# Nanobody design against an archaeal CRM domain protein

A glutamate on a helix, cradled by the nanobody's CDR2 backbone, marks this site on an archaeal CRM domain-containing protein. More acidic residues lie nearby, along with two loops that offer backbone groups and a phenylalanine. All structures and outcomes here are predictions from a model, untested by experiment.

Target sequence: MMDKVVLGRLALDIPVSVQVGKNGISDALLKELGILLKKRKLIKVRLLRSFLGTSEKKETIEHLATVTQSQVVFARGNTFALYREKL

Starting nanobody (VHH): EVKLVESGGGLVQPGGSLRLSCAASGSGIHPIRMGWYRQTPGKQRDLVADIGLAGSTNYGDSVKGRFTISRDNTKNTVYLQMNSLKPEDTAVYYCYGRINAGTEYWGQGTQVTVSS

This is the structural model for those sequences.
């Protein structure tokens, strides 16, 4: 099992795959995240300014990890990475 | 567009209980914060309670300990359990949902009347 610190370092070198914007947290977004996590295990997500006028950033990140059955391995500014262990 | 559908209001005696619900189901959008404000004629809306996606809560001072907000994310629905109701709780209760930095939705309002 890969360490969270190692996964966080790997996340620095991958591109943002998903952005969350004015449409907020939708069923389509959740489906997209699930598909990408199944294929890639480690993905990077950016919360756009149109989404981020609020103080709910941490709670949103935690929720997305929970509903996609993944863990947060990197969070910096408005960008975070989700990892789903698949074995 | 998000549509909020409220239910559960009515007339109740002091000391009684009511449960309000508000559904954003059918929209496909999960508000990052949902809750309730209430308003009496001639006054501004006051926070009753709200709850975030991971369950963090805020309560107005006058309802702490008597009201409980909860959220079912699978149904995109928020619930307000109102116990130990008092005449001063009489108001129109409005469901509220925020989906992003600048977009808020409000329900139509439901009347709660606490009277002997």
């Amino acid at each position: 099992m890969m360490d969270k610190v190692v996964l966080g370092r790997l996340a620095l070198d991958i591109p943002v795959s998903v952005q969350v914007g004015k449409n907020g947290i939708s069923d389509a977004l959740l489906k997209e995240l699930g598909i990408l996590l199944k294929k890639r295990k480690l993905i990077k997500v950016r919360l756009l300014r149109s989404f981020l006028g609020t103080s709910e950033k941490k709670e949103t990140i935690e929720h997305l990890a929970t509903v996609t059955q993944s863990q947060v391995v990197f969070a910096r500014g408005n960008t975070f990475a989700l990892y789903r262990e698949k074995l | 567009e998000v549509k909020l559908v409220e239910s559960g209001g009515g007339l109740v005696q002091p000391g009684g209980s009511l449960r309000l619900s508000c559904a954003a189901s059918g929209s496909g959008i999960h508000p990052i914060r949902m809750g309730w404000y209430r308003q009496t004629p001639g006054k501004q809306r006051d926070l009753v309670a709200d709850i975030g996606l991971a369950g963090s809560t805020n309560y107005g001072d006058s309802v702490k300990g008597r009201f409980t907000i909860s959220r079912d994310n699978t149904k995109n629905t928020v619930y307000l359990q109102m116990n130990s109701l008092k005449p001063e709780d009489t108001a129109v209760y409005y469901c509220y949902g925020r989906i992003n930095a600048g977009t808020e939705y409000w329900g139509q309002g439901t009347q709660v009347t606490v009277s002997s």

Numbering is sequential along each chain and follows no antibody scheme. At the start, CDR1 lies along target Ile25 to Asp27, CDR2 holds target Glu59, and CDR3 meets target Lys22, Ser50 and Phe51. Each trial makes swaps in the template, the best design so far, and is compared with it.

Trial 1. G28R with S56G is predicted to impair binding. In the template, Gly28 in CDR1 shares a backbone hydrogen bond with target Asp27, and Ser56 in CDR2 bonds to target Glu59 through both backbone and hydroxyl. The variant cannot be placed reliably, so loss of that hydroxyl is only a possible cause.

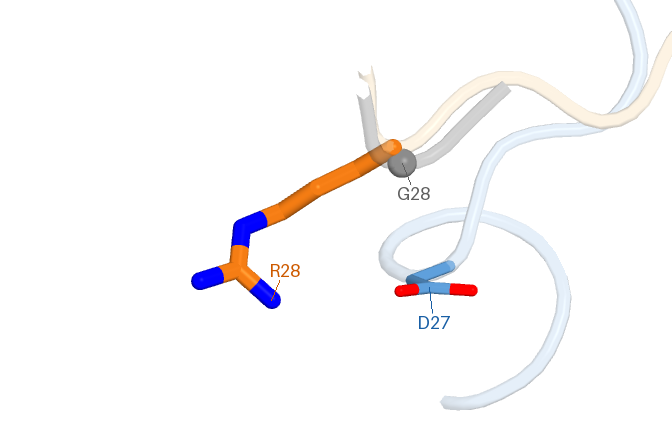
G28R beside target Asp27, with the old side chain gray, the new one orange and target residues blue. The close-ups each come from a single predicted structure, whose polar contacts are dashed; the text goes by what most predictions agree on, which may be fewer bonds.

Trial 2. H30Y with R98K is more likely to bind, by the model. Binder Tyr30 keeps histidine's hydrogen bonds to target Ile25 and Asp27 and extends its packing from Ile25 and Ser26 to Asp27. In CDR3, Lys98 gives up arginine's salt bridge to target Glu56. The larger ring plausibly supplies the gain, though neither swap is tested alone. Both enter the template.

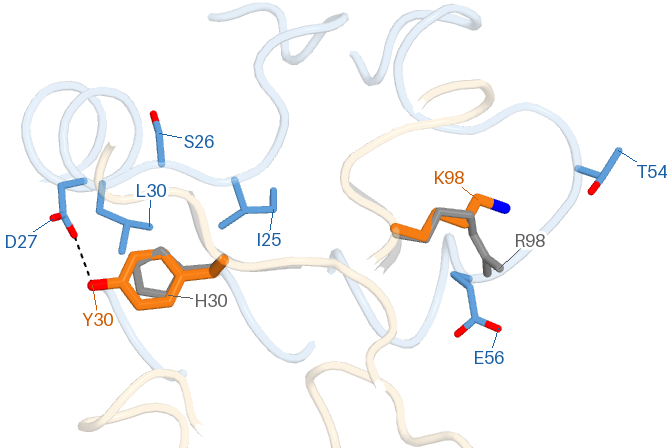
H30Y and R98K with target Ile25, Ser26, Asp27 and Glu56.

Trial 3. Together, I29T, L53F, A54T and G102D are predicted to impair binding severely. Binder positions 29 and 102 remain peripheral, but CDR2 positions 53 to 56 all lose their backbone hydrogen bonds to target Glu59. Binder Phe53 still rests on target His63, and the new threonine bonds to target Glu59. The bulkier pair may distort the loop around the carboxylate.

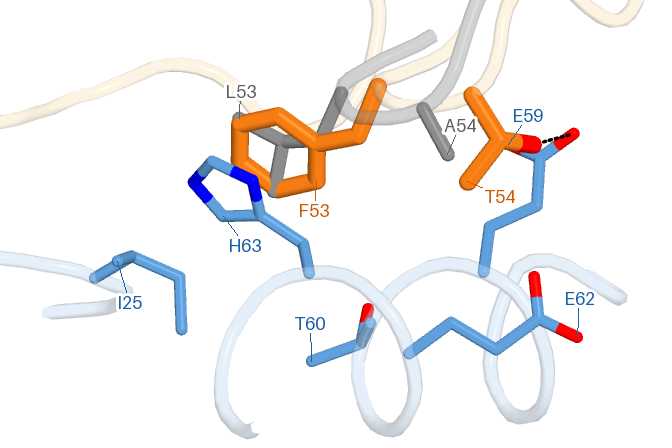
L53F and A54T with target Glu59 and His63.

Trial 4. With I29A, G52E, G55M and A101D, the model finds binding far less likely. No dependable complex emerges. In the template, Gly52 and Gly55 sit by target Glu59, while Ala101 pairs with the backbone of target Ser50 and Phe51. Repulsion between binder Glu52 and target Glu59 is one candidate explanation.

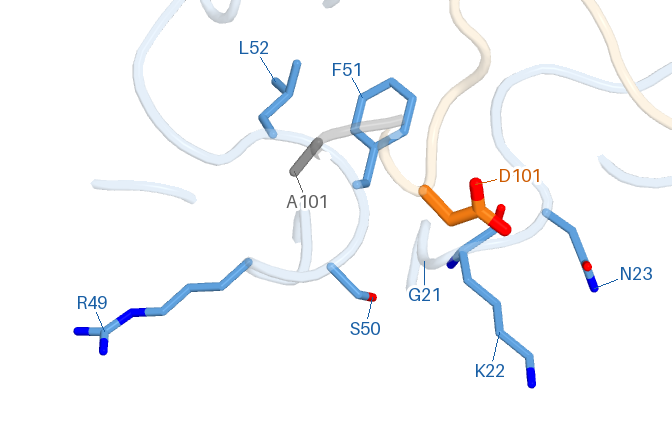
A101D, laid onto the template's pose, near target Ser50, Phe51 and Leu52.

Trial 5. G52D and L53S bring a large predicted loss of binding. The variant's placement is uncertain. Aspartate would put negative charge beside target Glu59, and serine would probably forfeit the packing of binder Leu53 against target His63.

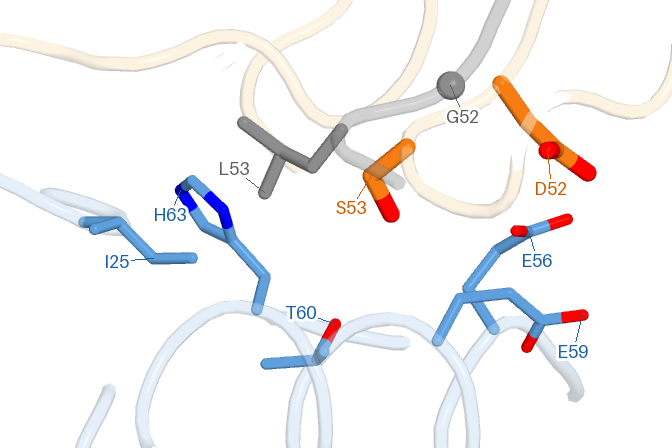
L53S and G52D with target Glu56, Glu59 and His63.

Trial 6. I29S with Y30N is much less likely to bind, by the model. Template Ile29 only grazes the target, whereas Tyr30 covers target Ile25 to Asp27. Two small polar side chains may leave CDR1 with too little packing, but there is no trustworthy structure to confirm it.

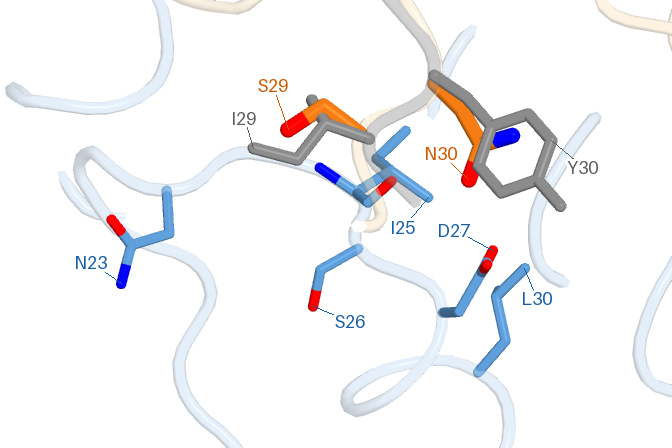
Y30N and I29S with target Asn23, Ile25, Ser26 and Asp27.

Trial 7. G28Y, I29M, Y30F and L53I are predicted to impair binding. Binder Tyr28, Met29 and Ile53 add packing on target Asp27, Asn23 and Ile25, respectively. However, binder Phe30 lacks the hydroxyl that bonds to target Asp27, and binder Ile32 leaves target Phe51. The added surface apparently fails to repay such losses.

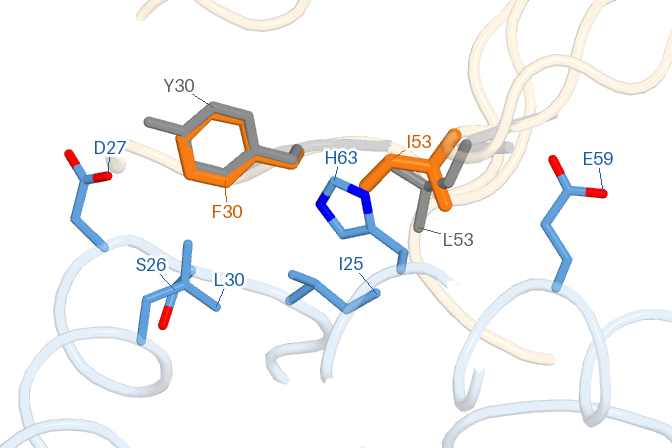
Y30F and L53I with target Ile25, Asp27, Glu59 and His63.

Trial 8. Y30M plus I99L sharply impairs predicted binding, and the model settles on no clear arrangement. Methionine has neither the ring nor the hydroxyl that binder Tyr30 presents to target Ile25 through Asp27. Binder Ile99 only brushes the target, although changing it could reshape CDR3.

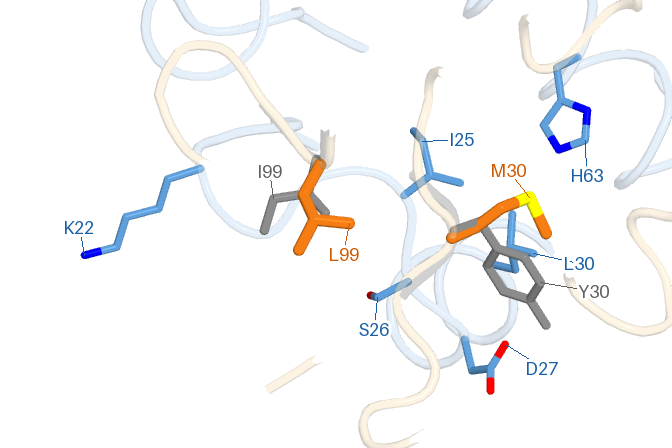
Y30M and I99L with target Lys22, Ile25, Ser26 and Asp27.

Trial 9. G28Y with G52R is less likely to bind, by the model. Binder Tyr28 adds packing on target Asp27, and binder Arg52 forms salt bridges with target Glu56 and Glu59. Meanwhile, Glu59 loses its salt bridge to binder Arg33 and its bond to the backbone of binder Leu53. The new arginine may be competing for partners that are already engaged.

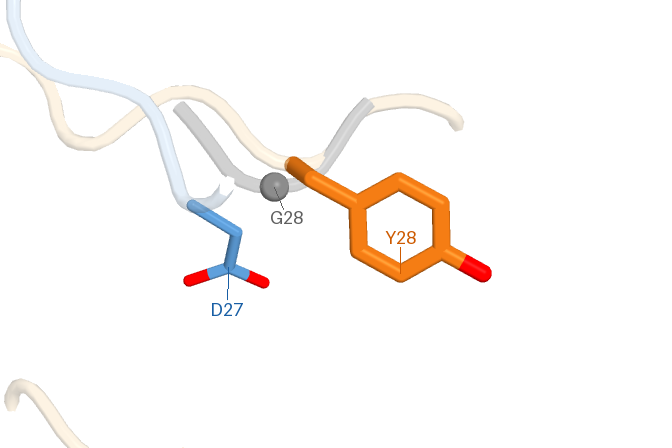
G28Y beside target Asp27.

Trial 10. I29G, L53M, I99T and N100L are predicted to impair binding greatly. Template Asn100 hydrogen-bonds to the backbone of target Lys22, which a leucine side chain cannot do. With all three CDRs altered and no reliable complex, the cause stays open.

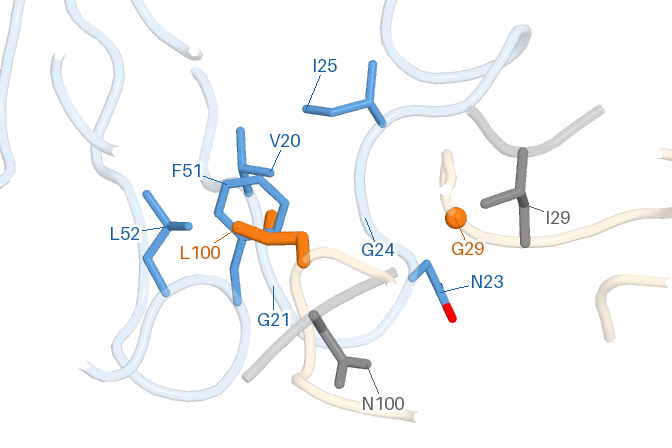
N100L and I29G, laid onto the template's pose, near target Gly21, Asn23 and Phe51.

Trial 11. I32V and A54S leave predicted binding about the same. Binder Val32 keeps contact with target Phe51 and also meets Leu52, while binder Ser54 adds a hydrogen bond to the backbone of target Glu59. Framework Asn73 leaves target His63. These conservative swaps seem tolerated, but neither is carried forward.

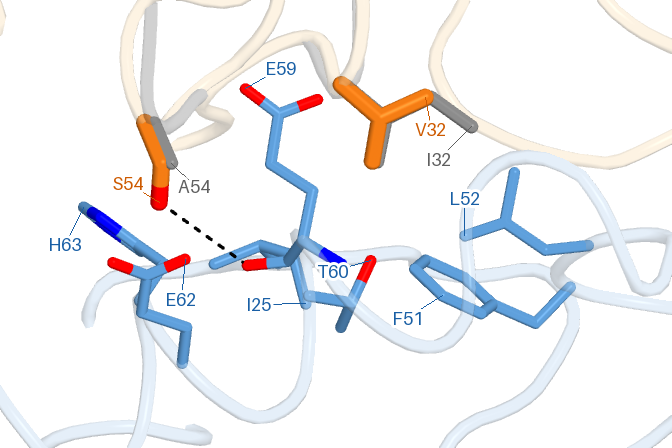
I32V and A54S with target Phe51, Leu52 and Glu59.

Trial 12. G52D with N100D makes binding far less likely in the model. The variant's contacts are unresolved. Binder Asp52 would face target Glu59, and binder Asp100 lacks the amide with which asparagine can donate a hydrogen bond to the backbone of target Lys22. Either mismatch could matter.

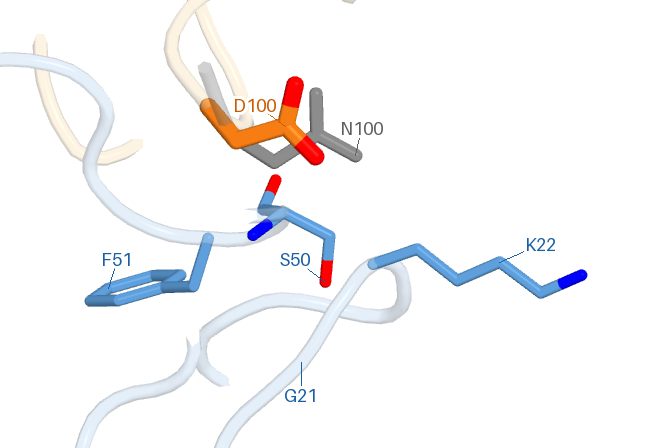
N100D, laid onto the template's pose, near target Lys22, Ser50 and Phe51.

Trial 13. G52Q and A54R are predicted to improve binding. Where glycine hardly reaches the target, binder Gln52 lies against target Glu56 and Glu59 and bonds to the backbone of Ser55. Binder Arg54 keeps alanine's backbone bond to target Glu59 and reaches along the helix, packing on His63, forming a salt bridge with Glu62 and bonding to Thr66. Long polar side chains seem to suit this acidic surface. The Glu59 contacts lost in trial 9 are lost here too, so they cannot alone explain that result. Both swaps join the template.

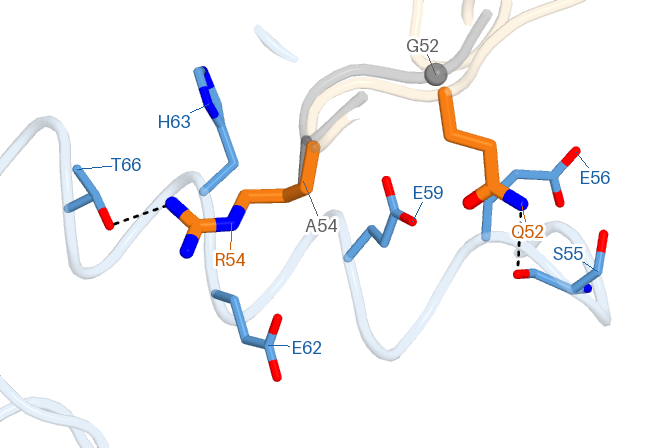
A54R and G52Q with target Ser55, Glu56, Glu59, Glu62, His63 and Thr66.

Trial 14. A101N with T103N is predicted to impair binding heavily. Template Ala101 pairs with the backbone of target Ser50 and Phe51, while binder Thr103 has no lasting target contact. The variant has no credible placement, and the contacts do not explain why.

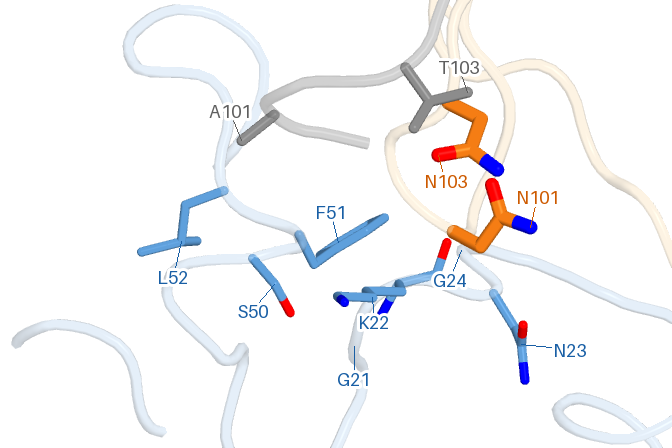
A101N and T103N, laid onto the template's pose, near target Lys22, Ser50 and Phe51.

Trial 15. With N100S, A101N, G102D and T103N, the design is more likely to bind, by the model. Binder Ser100 keeps the bond to the backbone of target Lys22 and adds one to that of Ser50. Binder Asn101 retains alanine's backbone pairing, and its side chain bonds to the backbone of target Arg49 and Leu52. Binder Asp102 pairs backbone to backbone with target Ser50, while binder Asn103 stays marginal. Since trial 14 shares both new asparagines, their effect depends on position 100, 102 or both; perhaps the smaller serine makes room for Asn101. All four swaps pass into the template.

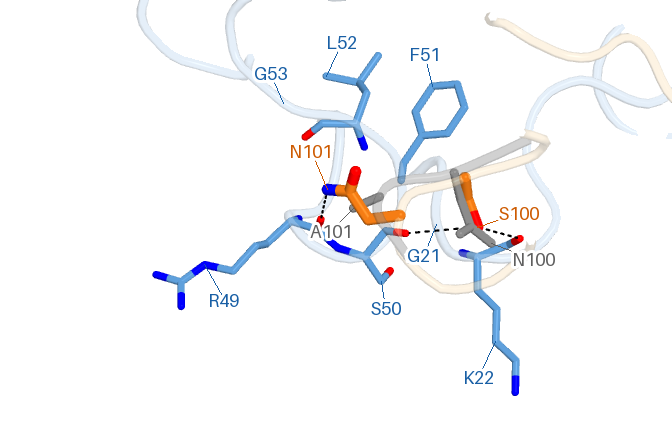
A101N and N100S with target Lys22, Arg49, Ser50, Phe51 and Leu52.

Trial 16. Q52G, K98R, S100N and N101A, each restoring a starting residue, are predicted to impair binding strongly. Binder Gly52 loses glutamine's hold on the helix, and CDR3 loses its side-chain bonds to the backbone of target Arg49, Ser50 and Leu52. Template Lys98 by now forms a salt bridge with target Glu56, as arginine does, so the other three swaps are likelier causes.

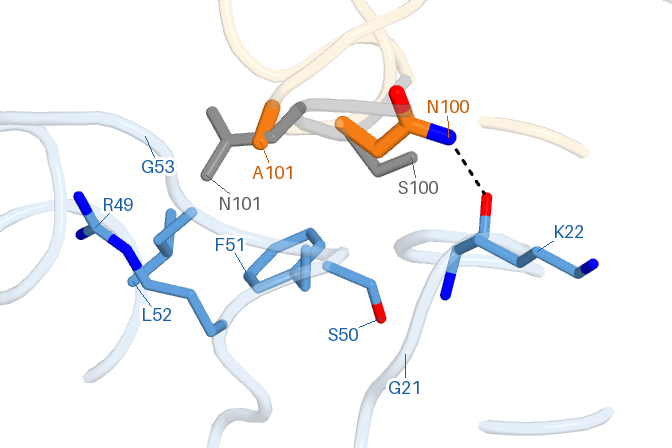
N101A and S100N with target Lys22, Arg49, Ser50, Phe51 and Leu52.

Trial 17. I32W with S100T is far less likely to bind, by the model. Template Ile32 nestles among target Ile25, Phe51, Leu52 and Glu56, and binder Ser100 fits against target Lys22 and Phe51. An indole and an extra methyl group may crowd these spaces, though the predicted complex is too uncertain to show it.

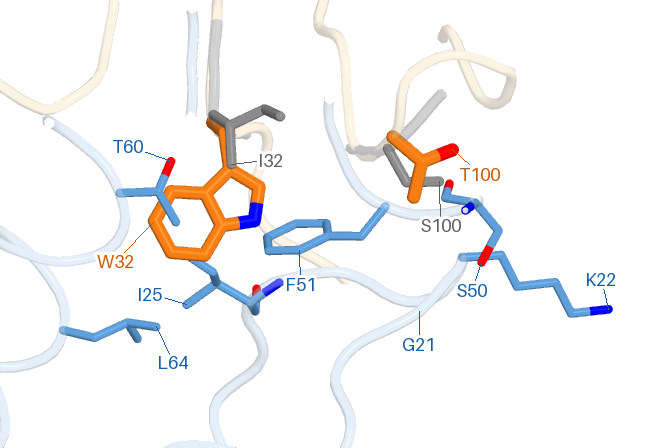
I32W and S100T, laid onto the template's pose, near target Lys22, Ile25 and Phe51.

Trial 18. Y30W, I99S, S100G and N101Y greatly impair predicted binding, leaving no well-defined complex. The swaps remove the hydroxyl of binder Ser100 and the amide of Asn101, both bonded to target backbone, and put a larger ring by target Asp27. Any of these changes could contribute.

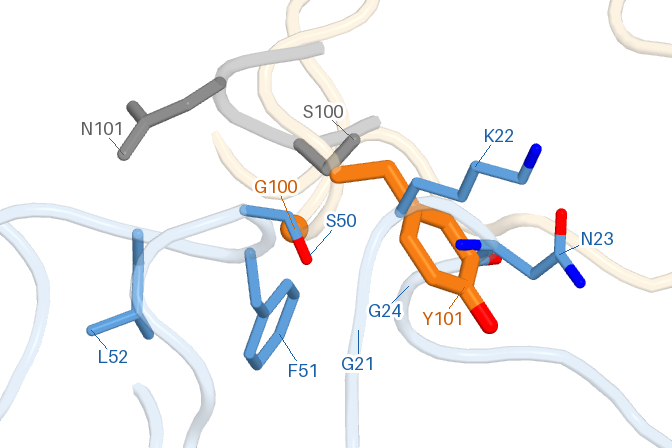
N101Y and S100G, laid onto the template's pose, near target Lys22, Ser50, Phe51 and Leu52.

The best design is the template from trial 15, carrying H30Y, G52Q, A54R, R98K, N100S, A101N, G102D and T103N. By the model it is far more likely to bind than the start, and its interface is predicted with confidence.

Final sequence: EVKLVESGGGLVQPGGSLRLSCAASGSGIYPIRMGWYRQTPGKQRDLVADIQLRGSTNYGDSVKGRFTISRDNTKNTVYLQMNSLKPEDTAVYYCYGKISNDNEYWGQGTQVTVSS

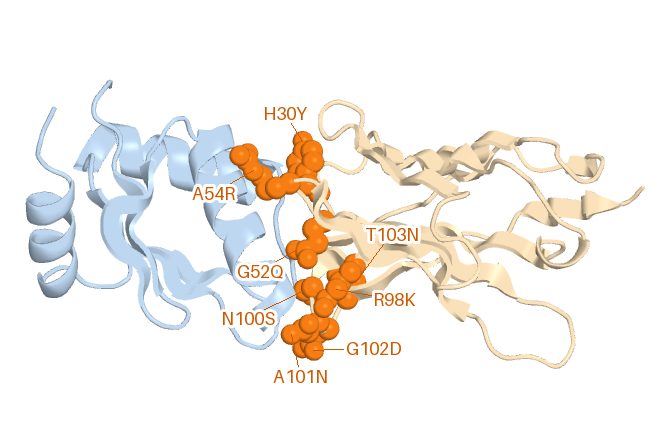
The whole final complex, with the target pale blue, the binder pale orange and side chains that differ from the start as orange spheres.

Against this target, the predictions favor hydrogen bonds from all three CDRs around a small hydrophobic patch. In CDR1 they favor tyrosine at 30, with its ring along target Ile25 to Asp27 and its hydroxyl on Asp27, and a modest aliphatic side chain, isoleucine or valine, at 32 against target Phe51. Binder Arg33 and a basic residue at 98 complement target Glu56.

In CDR2 they favor a backbone that keeps hold of target Glu59, with Gly55 and Ser56 retained, neutral glutamine at 52, leucine at 53 against target His63, and arginine at 54 reaching target Thr66. That arginine's salt bridge to target Glu62 is absent from the final model, so it seems less dependable. In CDR3 they favor the compact polar run Ser100, Asn101 and Asp102, taken together, bonding to the target backbone at Lys22 and Arg49 to Leu52.

The predictions disfavor designs with an acid at binder position 52, a replacement for Tyr30, a bulky ring at 32 or 53, or new contacts gained at the expense of CDR2's whole backbone grip on target Glu59. Because every trial combines swaps, these preferences for single positions remain inferences.